The target was the dinitrogenase iron-molybdenum cofactor biosynthesis protein from Thermoplasmata.

Target sequence: MKVCIPTASDGGLEDEISEHFGRASTFTIVDLDSGETKVIRNESVHMGGKIYPPEIMAREKVDAMICKGIGVKALFRFSELGIDVYIAEGGKVREILESFKRGDLKKADTGDTCPGHRGY

Starting antibody Fv, each chain numbered sequentially: VH: EVQLVESGGGLVQPGGSLRLSCAASGFSVSDGSIHWVRQAPGKGLEWVASINLVLGLTSYADSVKGRFTISADTSKNTAYLQMNSLRAEDTAVYYCARISSSSSDSGEYEYYWGQGTLVTVSS VL: DIQMTQSPSSLSASVGDRVTITCRASQSISNNLAWYQQKPGKAPKLLIYSYNTLQSGVPSRFSGSRSGTDFTLTISSLQPEDFATYYCQQFWLNPYTFGQGTKVEIK

Every structure and outcome here was computed, and none comes from a measurement.

The first design put heavy L55T/Y109T into the starting Fv. Heavy Leu55 had rested against target Leu13, Val30, Leu32 and Gly35, with a backbone hydrogen bond to Arg94, while heavy Tyr109 lay against target Asp31 and hydrogen-bonded to it. The predicted effect on affinity was severely detrimental. No reliable binding pose emerged, possibly because threonine was too short to replace one or both of the larger side chains.

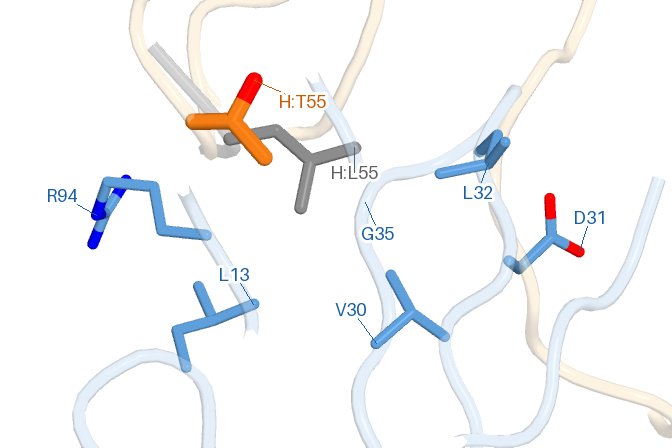
Heavy L55T on the earlier pose, with the old side chain gray, the new one orange, and target residues including Leu13, Val30 and Leu32 blue. In every panel, a dashed line is a polar contact in that particular model; some don't hold up in repeat predictions, and the text doesn't count them.

In heavy D31R/light Y96W, the original aspartate had grazed target Ser34, and the tyrosine had both packed against and hydrogen-bonded to target Lys101. The variant's computed affinity decreased sharply. Its placement was uncertain, but a bulkier ring without the hydroxyl may have suited Lys101 poorly.

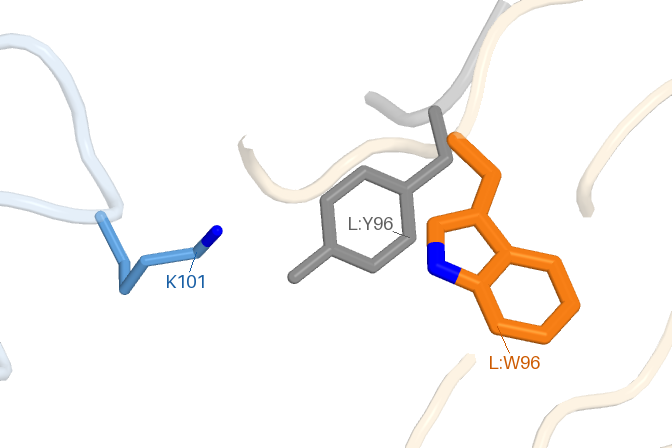
Light Y96W beside target Lys101, overlaid on the earlier pose.

Heavy S104T/Y109F altered a serine at the fringe of target Glu36 and the tyrosine bonded to target Asp31. The variant was modelled as a badly compromised binder and had no dependable pose. Phenylalanine cannot make tyrosine's side-chain hydrogen bond, although the branched threonine could also have disturbed CDR-H3.

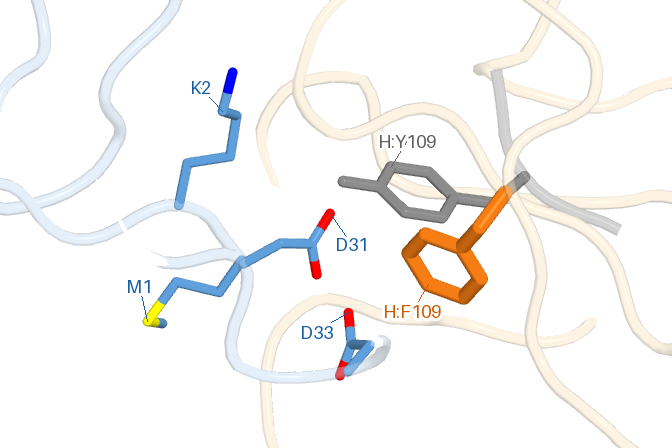
Heavy Y109F with target Met1, Lys2, Asp31 and Asp33.

Light N32D/L93R replaced an asparagine lying against target Met1 and a leucine against target Phe100 and Lys101. Applied to the current lead, still the starting Fv, it was predicted to disfavor binding strongly. The new contacts were unresolved. Both mutations put charge at packing sites, and the arginine may have been repelled by Lys101.

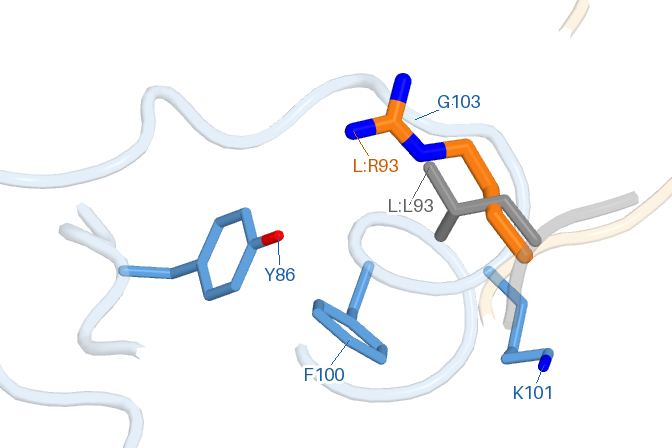
Light L93R near target Phe100 and Lys101, overlaid on the earlier pose.

Light S30R/Y96K changed a serine that skimmed target Asp63 and Gly82, along with the tyrosine holding target Lys101. The computed call was worse. The Fv could not be placed with confidence, but exchanging an aromatic partner of Lys101 for another positive charge was a plausible cost.

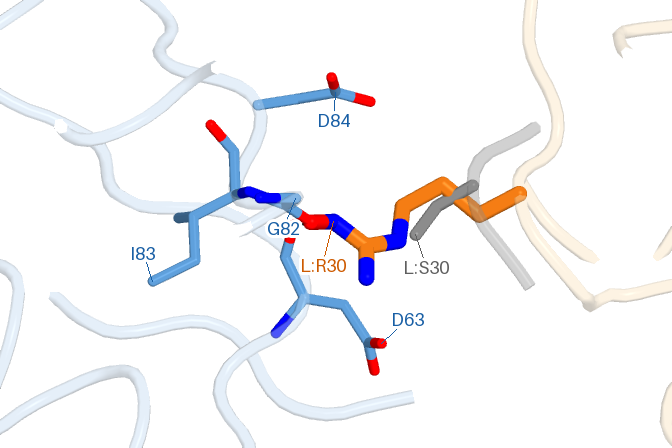
Light S30R with target Asp63, Gly82 and Asp84.

In heavy I99H/light N94E, the isoleucine had only brushed target Asp33, while the asparagine had shared a backbone-to-backbone hydrogen bond with target Lys101. The binder's predicted hold was much weaker, and no clear pose remained. Glutamate could in principle keep that bond, so any harm from it may have come through charge or loop shape.

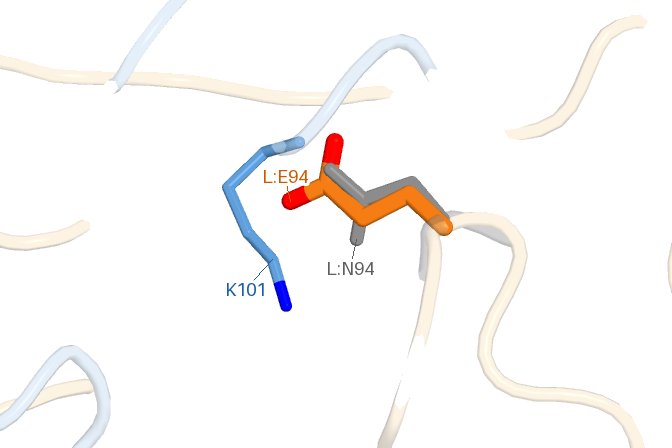
Light N94E beside target Lys101, overlaid on the earlier pose.

Heavy S33N/light L93A replaced a serine hydrogen-bonded to the backbone of target Asp33 and the leucine against target Phe100 and Lys101. The expected effect on affinity was highly detrimental. With no trustworthy pose, crowding by asparagine and lost packing from alanine were both possible causes.

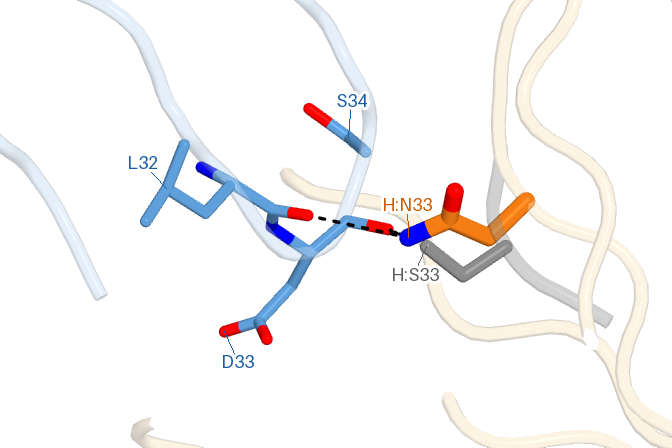
Heavy S33N with target Leu32, Asp33 and Ser34.

In heavy L57W/light S30N, the leucine had contacted only target Glu98, and the serine had skimmed target Asp63 and Gly82. Predicted affinity increased greatly, and this design became the current lead. Heavy Trp57 spread across target Leu32, Leu97, Glu98 and Lys101, while light Asn30 hydrogen-bonded to target Asp84 and the backbones of Asp63 and Gly82. The broad indole probably covered nonpolar surface beyond leucine's reach, and the longer amide reached polar groups that serine missed, though their contributions were not separated. Elsewhere, heavy Ser101 gained a hydrogen bond to target Asp31 as heavy Tyr109 left that residue, and heavy Leu55 lost target Val30.

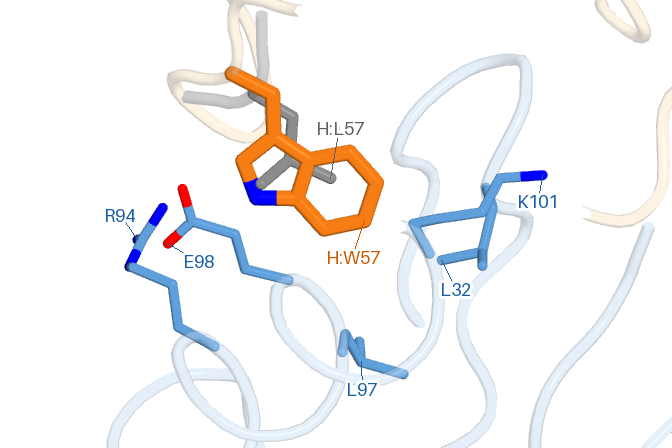
Heavy L57W with target Leu32, Leu97, Glu98 and Lys101.

Heavy V54T/S101M changed a valine resting on target Gly35 and the serine newly bonded to target Asp31. The variant behaved computationally as a compromised binder. Heavy Thr54 still met Gly35, but heavy Met101 found no lasting partner, making the lost hydrogen bond the likelier cause.

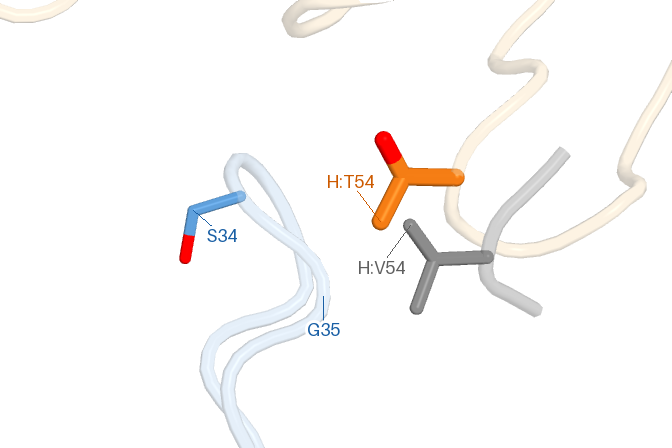
Heavy V54T with target Ser34 and Gly35.

Heavy V54A/light F91L changed the same valine on target Gly35 and a phenylalanine whose backbone bonded to target Lys101. Applied to the current lead, the pair was predicted to favor binding, and both mutations were carried forward. Heavy Ala54 only grazed target Ser34 and Gly35, and light Leu91 kept the backbone bond. Heavy Asn52 gained a hydrogen bond to the backbone of target Leu32, but heavy Ser33 lost one to target Asp33, and heavy Leu55 lost target Leu13 and Arg94. These contacts did not readily explain the gain.

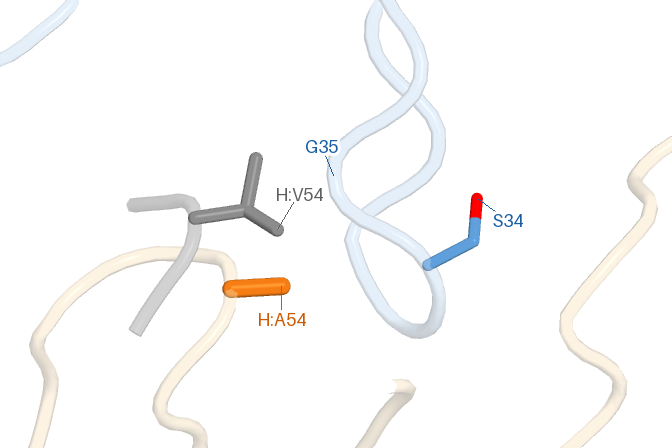
Heavy V54A with target Ser34 and Gly35.

Heavy N52L/D105G replaced the asparagine bonded to the backbones of target Leu32 and Asp33, and an aspartate with no persistent target contact. The computed call was no real difference, so the current lead stayed. Heavy Leu52 sat loosely along target Leu32 to Gly35, heavy Gly105 remained unengaged, and heavy Leu55 shifted from target Leu32 to Val30. The asparagine's bonds therefore appeared dispensable, at least in this pairing.

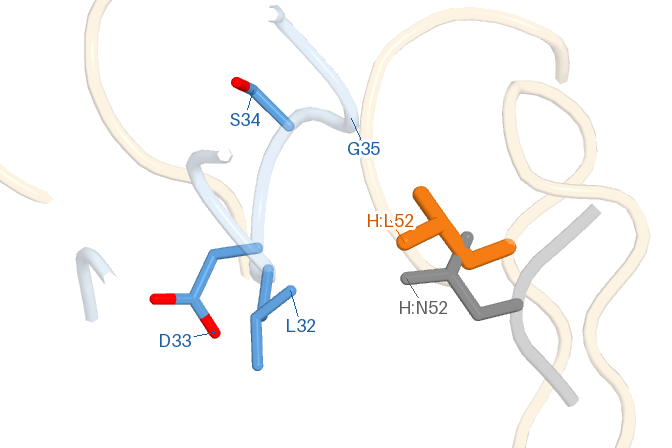
Heavy N52L with target Leu32, Asp33, Ser34 and Gly35.

Heavy N52L/light N94D again removed those bonds, and also changed the asparagine whose backbone paired with target Lys101. The modelled hold on the target was far weaker, with no settled pose. Since N52L had been tolerated in the previous design, suspicion fell on N94D. As with N94E, a negative charge may have unsettled this part of CDR-L3, despite the nearby lysine.

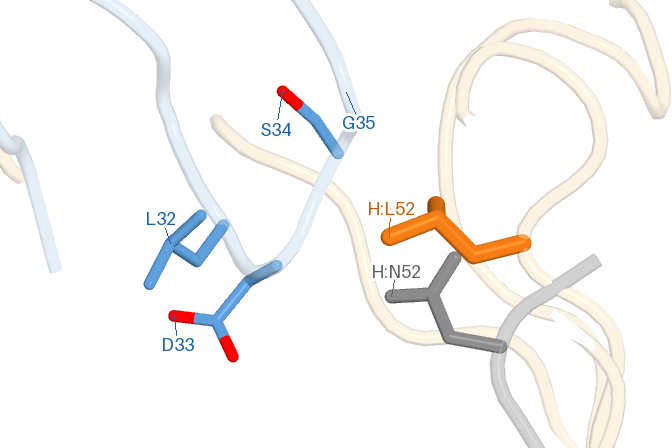
Heavy N52L alongside the target stretch from Leu32 to Gly35.

Heavy S33E/S100I changed two serines that each made only glancing contact with target Asp33. The predicted effect on affinity was strongly detrimental. Heavy Glu33 brought its carboxylate close to that aspartate, suggesting repulsion, and heavy Ile100 made no stable contact in return.

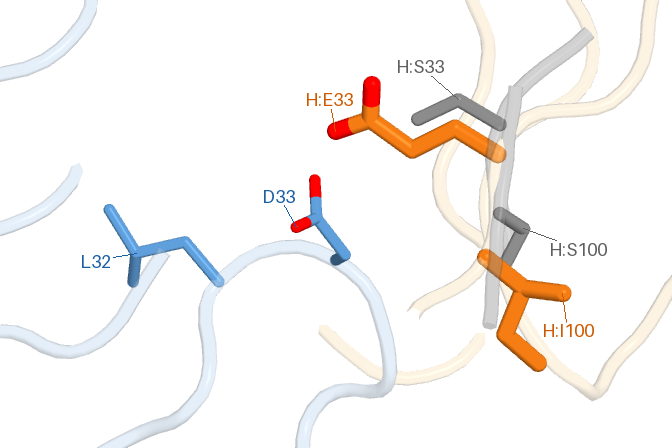
Heavy S33E/S100I with target Leu32 and Asp33.

In heavy S103G/Y109W, the serine had brushed target Asp31 and Glu36, while the tyrosine by then hydrogen-bonded to target Asp33 and the backbone of Met1. Computed affinity was roughly maintained, and neither mutation was kept. Heavy Gly103 fell out of contact, and heavy Trp109 lay against Asp33, where ring packing may have offset the lost bonds.

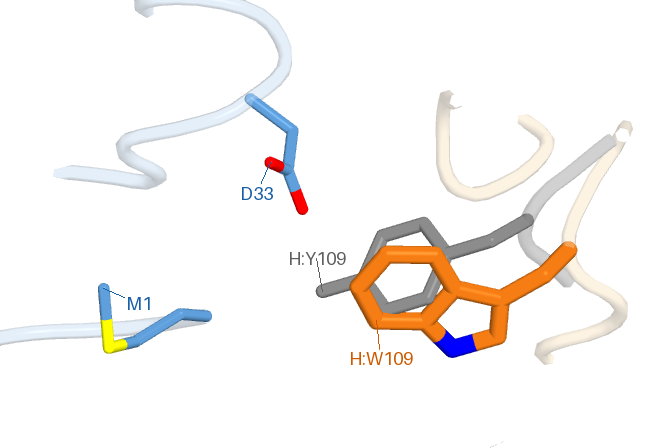
Heavy Y109W with target Met1 and Asp33.

Heavy S33D/L55K replaced the serine near target Asp33 and the leucine against target Leu32 and Gly35. The variant was predicted to be a severely compromised binder. Its pose was unreliable, but an acid beside an acid and a lysine on a nonpolar patch were both plausible liabilities.

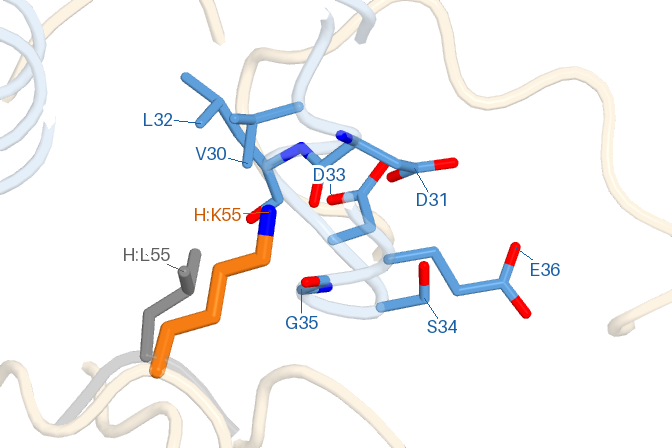
Heavy L55K near target Val30, Leu32 and Gly35, overlaid on the earlier pose.

In heavy D31S/light N30Y, the aspartate had skimmed target Asp33 and Ser34, and the asparagine had hydrogen-bonded to target Asp63, Gly82 and Asp84. On the current lead, the pair was expected to disfavor binding heavily. No convincing pose was found, and the large tyrosine ring probably could not reproduce the compact amide's bonds.

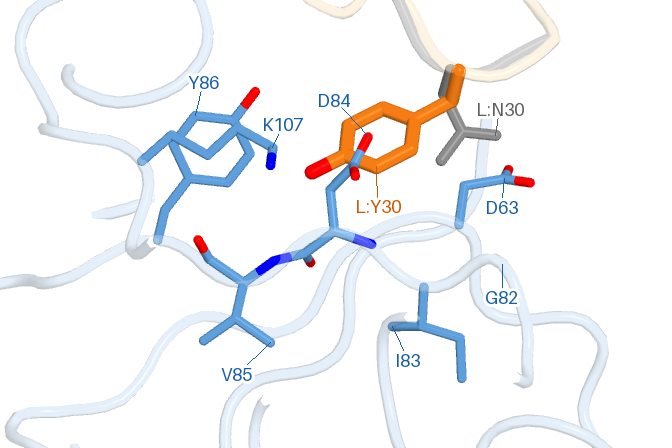
Light N30Y near target Asp63, Gly82 and Asp84, overlaid on the earlier pose.

Heavy W57L/light N94D changed the tryptophan spanning target Leu32, Leu97, Glu98 and Lys101, and the asparagine paired with the Lys101 backbone. The computed call was far worse. Neither new residue held a lasting contact, light Ser28 lost target Asp84 and Lys107, and light Tyr96 no longer lay against Lys101. Losing the indole probably hurt, but N94D was already suspect, so the reversion could not be blamed alone.

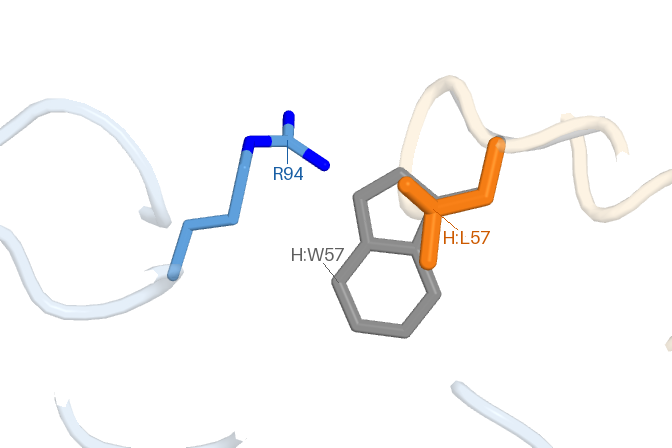
Heavy W57L near target Arg94, with the old binder overlaid on the new pose.

The best design overall combined heavy V54A/L57W with light S30N/F91L. Its interface was modelled with confidence, and it was predicted to bind far better than the starting Fv.

Final sequence: VH: EVQLVESGGGLVQPGGSLRLSCAASGFSVSDGSIHWVRQAPGKGLEWVASINLALGWTSYADSVKGRFTISADTSKNTAYLQMNSLRAEDTAVYYCARISSSSSDSGEYEYYWGQGTLVTVSS VL: DIQMTQSPSSLSASVGDRVTITCRASQSINNNLAWYQQKPGKAPKLLIYSYNTLQSGVPSRFSGSRSGTDFTLTISSLQPEDFATYYCQQLWLNPYTFGQGTKVEIK

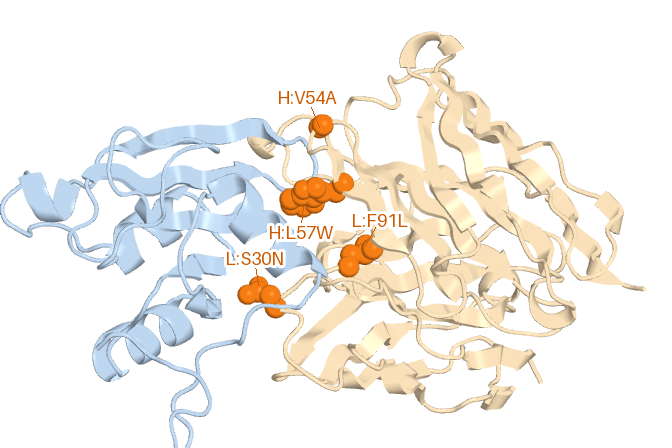
The final complex, with the target pale blue, the binder pale orange, and the side chains of heavy V54A/L57W and light S30N/F91L as orange spheres.

The predictions favored a binder that surrounded target Lys101. Light residues 91, 92 and 94 hydrogen-bonded to it through their backbones, light Leu93 supplied nonpolar packing, and light Tyr96 offered a ring and a hydrogen bond. Light Trp92, never mutated, also covered target Met1, Asp63, Ala64, Tyr86 and Phe100. The largest gain came jointly from a broad aromatic at heavy 57, reaching target Leu32 and Leu97, and a compact amide at light 30, bonding to target Asp84 and nearby backbone. Smaller nonpolar residues at heavy 54 and light 91 helped as a pair. Leucine fared best at heavy 55, while the improved lead tolerated leucine at heavy 52 and tryptophan at heavy 109.

The predictions disfavored designs with acids at light 94, larger or acidic residues at heavy 33 beside target Asp33, and positive charges at light 93 or 96 beside target Lys101. They also disfavored designs with polar replacements at heavy 55 or a bulky ring at light 30. Because every design changed two residues, each preference at a single position remained an inference.